# Antibody replacements against a thioredoxin family protein

The target is a thioredoxin family protein from Microbacteriaceae: MKLLFFASSFCEPCIQTRAVLDQASTLVPALTIAELDAVSHEAEAERAGIRSTPTVIVLDQDDAEVFRAEGVPTLNQVLVALAKAV

The starting antibody Fv, with heavy (HC) and light (LC) chains each numbered sequentially, is: VH: QVQLVQSGAEVKKPGASVKVSCKASGYTSTDDSWNWVRQAPGQGLEWMGWIFANIDAVNYAQKVQGRVTMTADTSTSTAYMDLRSLRSDDTAVYYCARDDFDSSRSPTMGMYVWGQGTTVTVSS VL: DIVMTQTPLSLSVTPGQPASISCKSSQSLELPNGPIELYWYLQKPGQPPQLLIYELSNRFSGVPDRFSGSGSGTDFTLKISRVEAEDVGIYYCMQSYNIPWTFGQGTKVEIK

This is the structural model for those sequences.
């Protein structure tokens, strides 16, 4: 199962989001996280329709989006989204 | 209507193990967590851990880390809590509880349904 | 671990009068653009806990509107506008912001 994390420089909420995602990664060994700087990866951000950072997207096994959070998600929201992605 | 039905009371000696079961009926979602919460006589509630079986994720409270195993069988909608190396301070009522988390960032209900509890007495 | 501290630990209330229970967390439960993961449970005598309030201020199904939750930062409150005999029991706040999930010590509410 895969999670995309779009972040930017000078983004305090992105620091908080990264802490949540680190906890999720510890709890879910099969989780793969791709952190993408929205400026450096402008093409990827545009294709994903990123309007702000942080943005967290969870993909199922067919790469279909099953969850999107604009802003800082809770650990519970992430874990439930990952459970649905299976 | 979701119901959680737990296995019956247990009396154990120090050093033994106990396995408590919790069966859900009336609800078939596999994307929620199973929580275990205990309550020593005259004491407050203590979270012991949770399991998300479909993502193979577990977390145990540090106080019971190394002595507890939580498992779930999604085909029978049954969760299990196995506590080993029992001590007298493990005497408590053990509850299972299920969350109904929504992944959409809408409010989630948390532990909205609880089992009836299983009394475990550890006496020398 | 986030420590949740409830005050008072015991309340004796005349029927029909209000009650207020404070819950204080050892760290802020607020996130930018995120929900406050604070919950209130009631444990009636001889029963398992039951959910009253989820995510700060939302009443669970079937919970009377005399119950309300509020707060911010580290300070949270459960209010009962008019205490009834069926409200007797122990009230717990709980946070699910960080693992481990932690409960307050409980507040026993009795009718005098």
């Amino acid at each position: 199962m895969k999670l995309l994390f779009f972040a930017s420089s000078f983004c305090e909420p992105c620091i908080q989001t990264r802490a949540v995602l680190d906890q999720a990664s510890t709890l879910v060994p099969a989780l793969t996280i791709a952190e993408l700087d929205a400026v450096s990866h402008e093409a990827e951000a545009e294709r994903a329709g990123i309007r702000s950072t942080p943005t967290v997207i969870v993909l199922d096994q067919d790469d279909a989006e099953v969850f999107r959070a604009e802003g800082v998600p809770t650990l519970n929201q992430v874990l439930v989204a990952l459970a649905k992605a299976v | 209507q979701v119901q959680l039905v737990q296995s019956g009371a247990e009396v154990k000696k120090p050093g033994a193990s106990v396995k408590v079961s919790c069966k859900a009926s009336g609800y078939t979602s596999t994307d929620d967590s199973w929580n275990w919460v205990r309550q020593a006589p005259g004491q407050g509630l203590e979270w012991m851990g949770w399991i998300f079986a479909n993502i193979d994720a577990v977390n145990y409270a540090q106080k019971v880390q190394g002595r507890v195993t939580m498992t779930a069988d999604t085909s029978t909608s049954t969760a299990y809590m196995d506590l080993r190396s029992l001590r007298s301070d493990d005497t408590a009522v053990y509850y299972c509880a299920r969350d109904d988390f929504d992944s959409s960032r809408s409010p989630t209900m948390g532990m909205y349904v609880w089992g009836q509890g299983t009394t475990v007495t550890v006496s020398s | 671990d986030i420590v949740m501290t409830q005050t008072p630990l015991s309340l004796s209330v005349t029927p029909g009068q209000p009650a207020s229970i404070s819950c204080k967390s050892s760290q802020s439960l607020e996130l930018p653009n995120g929900p406050i993961e604070l919950y209130w449970y009631l444990q009636k005598p001889g029963q398992p806990p039951q959910l009253l309030i989820y995510e700060l201020s939302n009443r669970f199904s079937g919970v009377p509107d005399r119950f309300s939750g509020s707060g911010s930062g580290t300070d949270f409150t459960l209010k009962i506008s008019r205490v009834e005999a069926e409200d007797v029991g122990i009230y717990y706040c709980m946070q699910s912001y960080n693992i481990p999930w932690t409960f307050g010590q409980g507040t026993k509410v009795e009718i005098k």

All structures and changes in binding described here are computed predictions, not measurements.

## LC p.Glu37Arg

With the starting design as the template, LC p.Glu37Arg is a poorer predicted binder. In the template, LC Glu37 of CDR-L1 lies against target Thr74 and hydrogen-bonds to it. Arginine is longer and positive, and cannot accept a hydrogen bond as a carboxylate does. That may explain the loss, but the variant cannot be placed reliably, so its contacts are unknown.

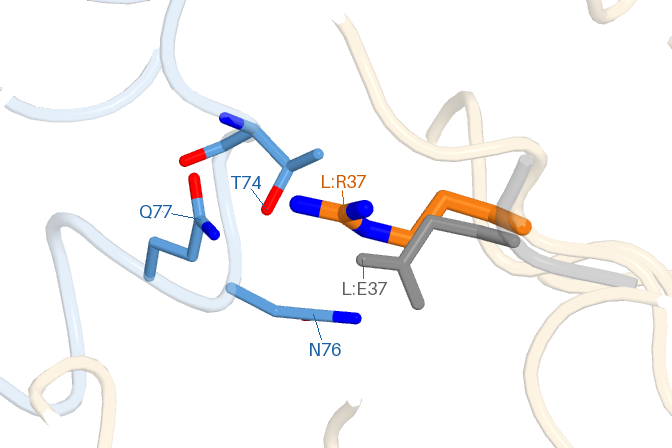
LC p.Glu37Arg is overlaid on the template's pose near target Thr74, Asn76 and Gln77, with the old side chain gray, the new one orange and target residues blue. Here and below, any dashes link polar atoms that lie close in one sampled model; the text counts only contacts that most of the models share.

## LC p.Pro32Gln

Predicted binding is essentially unchanged by LC p.Pro32Gln. LC Pro32, also in CDR-L1, rests on target Pro13, Gln16 and Val72. Glutamine keeps the Pro13 contact and hydrogen-bonds to Gln16 through its backbone, but leaves Val72. Elsewhere, HC Ile55 loses target Leu82. The new bond may offset the lost packing, and the template stays.

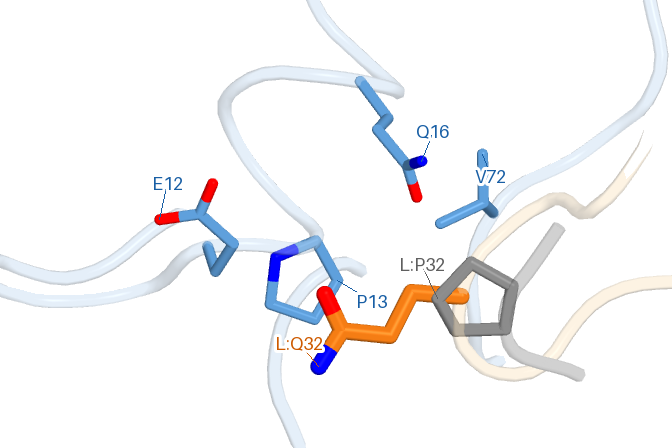
LC p.Pro32Gln is shown with target Glu12, Pro13, Gln16 and Val72.

## HC p.Phe52Val/p.Asp102Phe

The pair HC p.Phe52Val/p.Asp102Phe gives a poorer predicted binder. In the template, HC Phe52 of CDR-H2 covers Leu79 and Val80 on a target helix, while HC Asp102 of CDR-H3 only grazes target Lys84. Valine offers less nonpolar surface, and phenylalanine removes a negative charge near the lysine. The variant's pose is uncertain, and either replacement could be responsible.

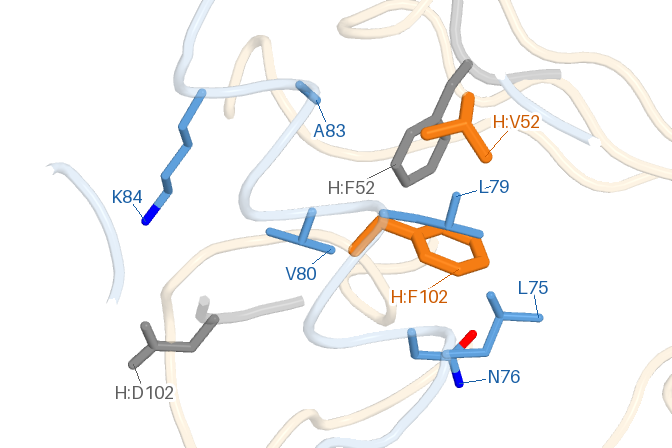
HC p.Phe52Val/p.Asp102Phe is overlaid on the template's pose near target Leu79, Val80 and Lys84.

## HC p.Ile55Val/p.Ser104Gly

HC p.Ile55Val/p.Ser104Gly is a poorer predicted binder than the template. HC Ile55 of CDR-H2 sits among the nonpolar target residues Met1, Val28, Leu82 and Ala83, and HC Ser104 of CDR-H3 just brushes target Phe67. Valine might underfill its site, or glycine might loosen the loop. No dependable pose emerges, and the two effects cannot be separated.

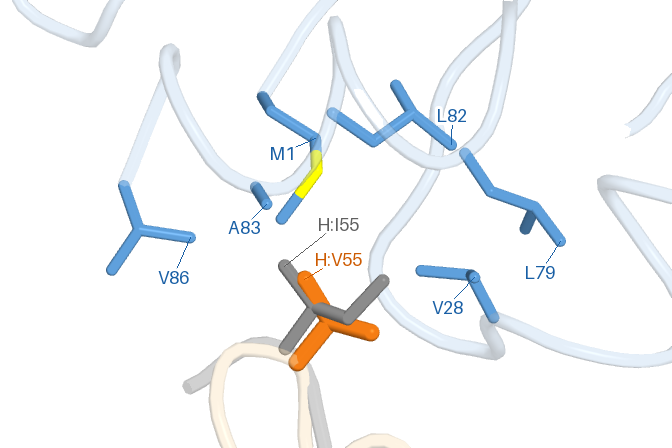
HC p.Ile55Val is shown with target Met1, Val28, Leu82 and Ala83.

## HC p.Phe52Val/p.Asn54Gly

Combining two CDR-H2 replacements, HC p.Phe52Val/p.Asn54Gly, yields a poorer predicted binder. The template's HC Asn54 touches target Ala83 and hydrogen-bonds to its backbone, a bond that glycine has no side chain to make. Again the placement is unreliable. Both pairs containing HC Val52 fare badly, which casts suspicion on the valine without isolating it.

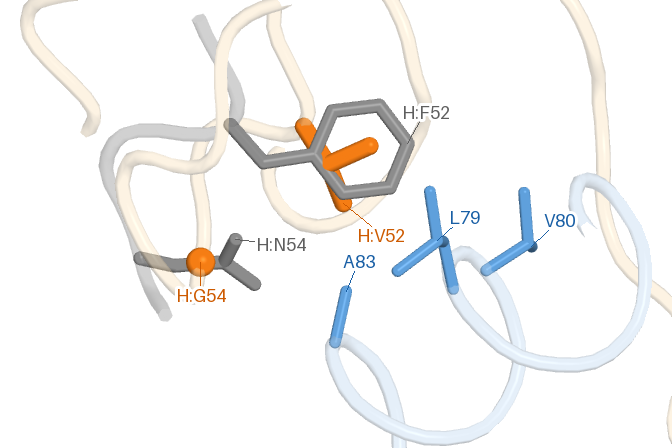
HC p.Phe52Val/p.Asn54Gly is shown with target Leu79, Val80 and Ala83.

## LC p.Asn33Gln/p.Pro35Val

The variant LC p.Asn33Gln/p.Pro35Val is a poorer predicted binder. In the template's CDR-L1, LC Asn33 skims target Gly71 and Val72, and LC Pro35 leans on target Thr74. Lengthening the amide or removing proline's backbone constraint could disturb the fit between these loops. With no trustworthy pose, the cause remains open.

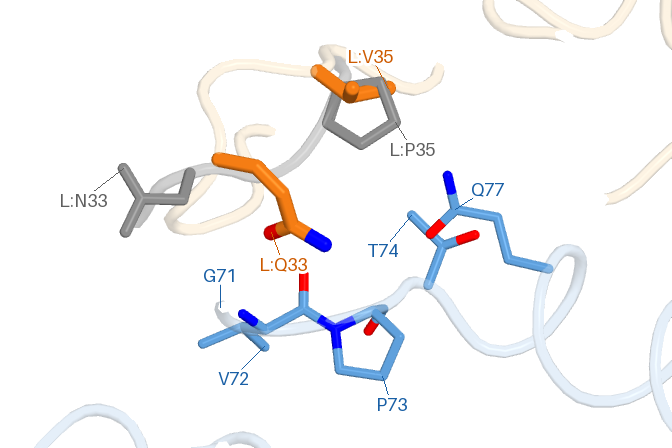
LC p.Asn33Gln/p.Pro35Val is overlaid on the template's pose near target Gly71, Val72 and Thr74.

## HC p.Ser104Asp

HC p.Ser104Asp is about as good a predicted binder as the template. The serine's marginal contact with target Phe67 gives way to an equally marginal one with target Lys84, without a salt bridge. HC Ser103 loses target Val80 and Ala81, and LC Pro32 loses target Gln16. HC position 104 seems too peripheral for the added charge to help, and the replacement is not kept.

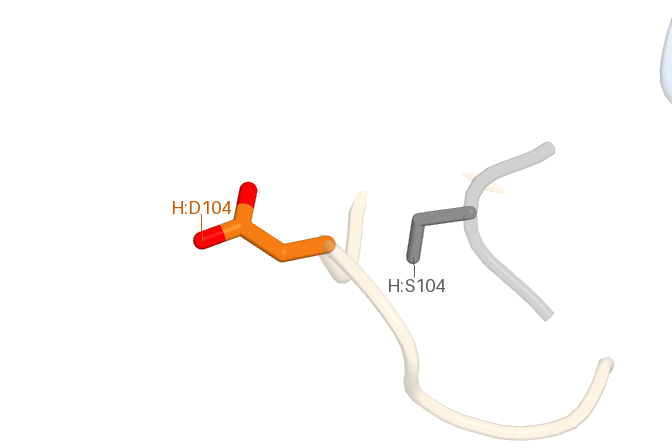
HC p.Ser104Asp is shown with the template overlaid on the new pose and no target residue near enough to draw.

## HC p.Phe52Ile

On its own, HC p.Phe52Ile makes little difference to predicted binding. Where phenylalanine packs against target Leu79 and Val80, isoleucine makes only glancing contact with Leu79 and Ala83. HC Ser103 again loses target Val80 and Ala81. The contacts do not explain why these losses cost so little, but the aromatic ring appears dispensable. The template keeps phenylalanine.

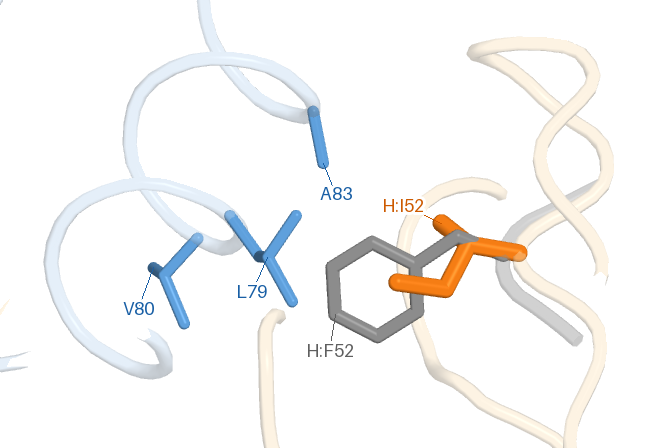
HC p.Phe52Ile is shown with target Leu79, Val80 and Ala83.

## LC p.Pro32Trp

LC p.Pro32Trp produces a better predicted binder. Like proline, tryptophan contacts target Pro13, but it also reaches Pro54 and Gly71 in the target's loops. Its backbone hydrogen-bonds to target Gln16 and to the backbone of Val72. Nearby, LC Glu30 gains a backbone hydrogen bond to target Gln16, and LC Asn33 bonds to the backbone of target Glu70.

Glutamine also makes the Gln16 bond, without a predicted benefit. The advantage therefore probably comes from the broad indole ring covering more surface, along with the additional bonds around it. This variant becomes the template.

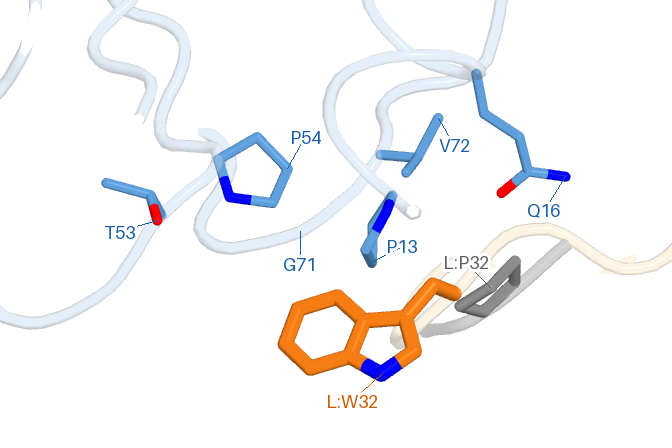
LC p.Pro32Trp is shown with target Pro13, Gln16, Pro54, Gly71 and Val72.

## HC p.Phe101Tyr/p.Ser103Leu

A better predicted binder results from HC p.Phe101Tyr/p.Ser103Leu. In the current template, both CDR-H3 residues engage only loosely: HC Phe101 with target Val80, and HC Ser103 with target Phe67, Val80 and Lys84. Tyrosine packs against target Asn76 and Val80 and hydrogen-bonds to Asn76. Leucine settles among target Phe67, Val80, Ala81 and Lys84, while LC Leu31 picks up target Gln16.

A hydroxyl plausibly suits the polar asparagine, and leucine the largely nonpolar patch between strand and helix. Neither replacement is tested alone, and both enter the template.

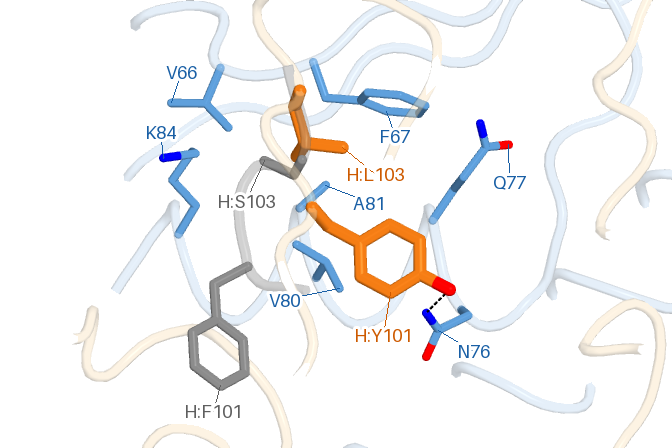
HC p.Phe101Tyr/p.Ser103Leu is shown with target Phe67, Asn76, Val80, Ala81 and Lys84.

## HC p.Thr108Asp

With HC p.Thr108Asp, the design is a better predicted binder. The CDR-H3 threonine has no consistent contact with the target, whereas aspartate hydrogen-bonds to target Asn76. HC Asp32 gains packing on target Val80 as HC Tyr101 loses it, and HC Leu103 adds target Gln77. A carboxylate is a good acceptor for the asparagine's amide, which likely contributes to the gain. The aspartate is carried forward.

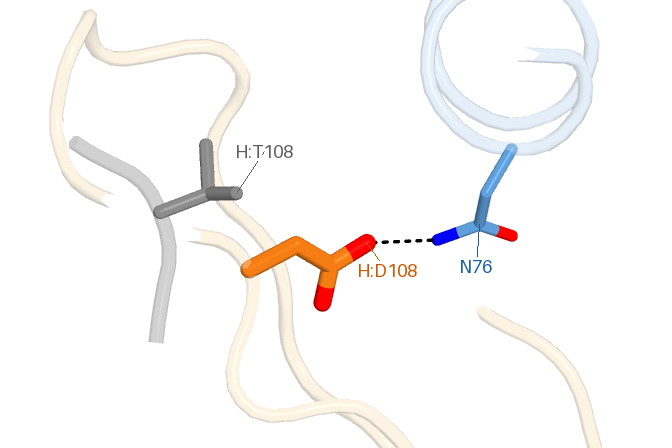
HC p.Thr108Asp is shown with target Asn76.

## LC p.Trp32Glu/p.Asn98Gln

Against the updated template, LC p.Trp32Glu/p.Asn98Gln is a poorer predicted binder. Glutamate retains target Pro13 and the backbone bond to Gln16, but gives up Pro54, Gly71 and the bond to Val72. In CDR-L3, the hydrogen bond from LC Asn98 to target Gln23 fades to a light touch. LC Leu31 and LC Tyr97 also lose target Gln16, and LC Asn33 loses target Glu70. The result fits a preference for tryptophan at LC position 32, although either replacement may contribute.

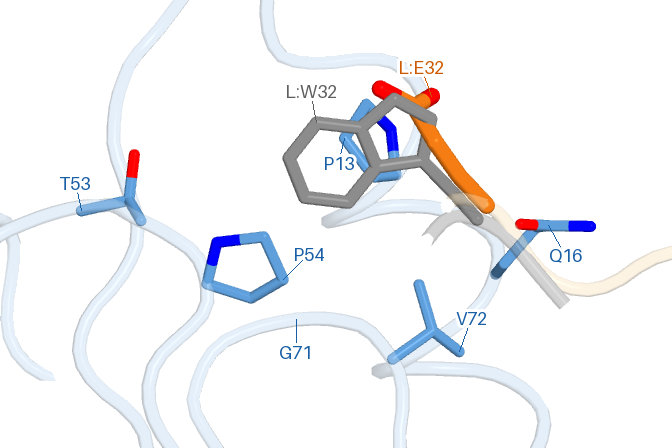
LC p.Trp32Glu is shown with target Pro13, Gln16, Pro54, Gly71 and Val72.

## HC p.Asp108Trp

HC p.Asp108Trp makes for a poorer predicted binder. Tryptophan lies against target Gln77 but forfeits the hydrogen bond to Asn76. HC Asp99 also loses its bond to Asn76, and HC Asp32 leaves target Val80. HC Tyr101 shifts its hydrogen bond from Gln77 to Asn76 and packs on Asn76 and Val80. Added bulk apparently cannot make up for the polar network formed with aspartate.

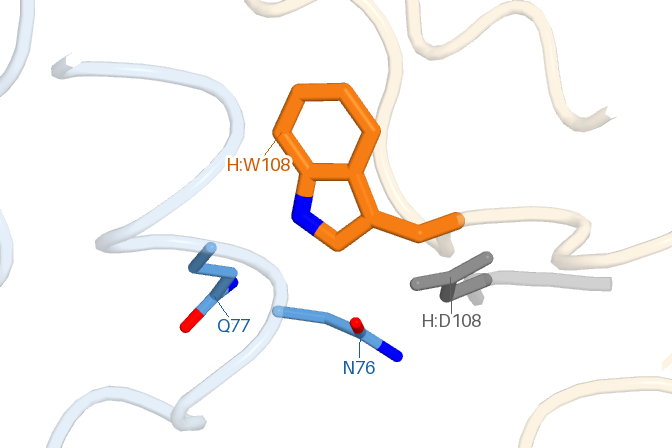
HC p.Asp108Trp is shown with target Asn76 and Gln77.

## HC p.Asp108Asn

The replacement HC p.Asp108Asn gives a poorer predicted binder. Asparagine only grazes target Gln77 and makes no bond to Asn76. The bonds from HC Asp99 to Asn76 and from HC Tyr101 to Gln77 disappear, as does the HC Asp32 contact with Val80, though HC Tyr101 gains packing on Asn76 and Val80. Because asparagine is nearly the same size as aspartate, the comparison suggests that the carboxylate itself matters. The template retains aspartate.

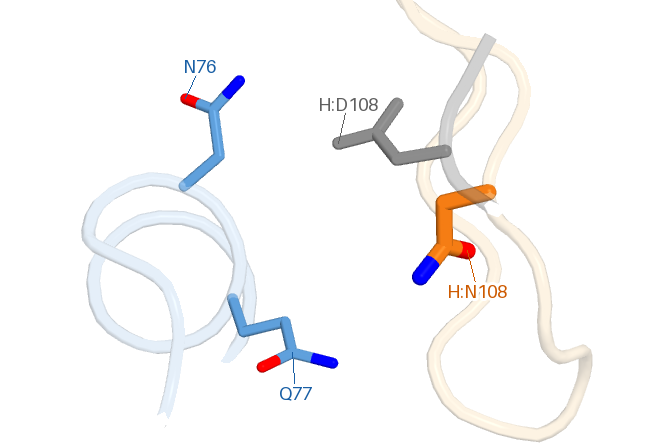
HC p.Asp108Asn is shown with target Asn76 and Gln77.

## HC p.Ala53Pro/LC p.Ile99Leu

HC p.Ala53Pro/LC p.Ile99Leu is a better predicted binder than the template. Neither alanine nor proline at HC position 53 contacts the target consistently, though the nearby HC Ile55 gains target Leu79. In CDR-L3, leucine keeps target Leu75 but loses isoleucine's packing on Leu27 and its backbone bond to Gln23. The contacts do not readily explain the improvement. Proline may stiffen CDR-H2 in a useful shape, but neither replacement is isolated. Both are kept.

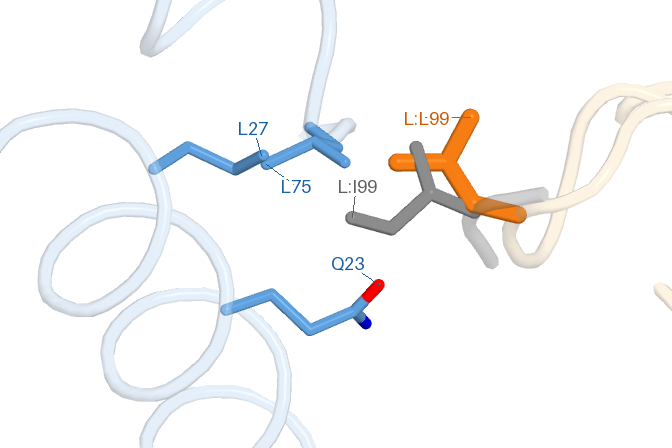
LC p.Ile99Leu is shown with target Gln23, Leu27 and Leu75.

## The resulting design

The best design overall carries HC p.Ala53Pro/p.Phe101Tyr/p.Ser103Leu/p.Thr108Asp and LC p.Pro32Trp/p.Ile99Leu. It is a far better predicted binder than the starting design, and its interface is modelled with confidence.

Its sequence is: VH: QVQLVQSGAEVKKPGASVKVSCKASGYTSTDDSWNWVRQAPGQGLEWMGWIFPNIDAVNYAQKVQGRVTMTADTSTSTAYMDLRSLRSDDTAVYYCARDDYDLSRSPDMGMYVWGQGTTVTVSS VL: DIVMTQTPLSLSVTPGQPASISCKSSQSLELWNGPIELYWYLQKPGQPPQLLIYELSNRFSGVPDRFSGSGSGTDFTLKISRVEAEDVGIYYCMQSYNLPWTFGQGTKVEIK

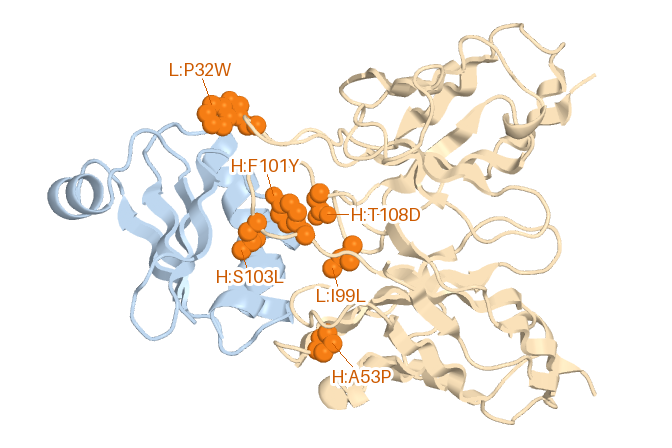
The whole final complex shows the target in pale blue, the binder in pale orange and the side chains that differ from the start as orange spheres.

## What this target wants from a binder

The predictions favor nonpolar cover along the target helix from Leu75 to Lys84. HC Trp50, Phe52 and Ile55 meet target Leu79, LC Leu99 meets Leu75, and HC Leu103 bridges the helix and target Phe67. The helix's polar residues take polar partners: HC Asp99 and Asp108 for Asn76, HC Tyr101 for Gln77, and HC Asp31 in a salt bridge with Lys84. At HC position 108, aspartate is preferred to threonine, asparagine and tryptophan.

Around target Pro13, Pro54 and Gly71, the predictions favor a large aromatic side chain at LC position 32, supported by CDR-L1 hydrogen bonds to target Gln16 and the backbones of Glu70 and Val72.

They disfavor arginine in place of LC Glu37, beside target Thr74. Shrinking HC Phe52, Asn54 or Ile55, or altering LC Asn33, Pro35 or Asn98, calls for caution, though that evidence comes only from paired replacements and isoleucine is tolerated at HC position 52.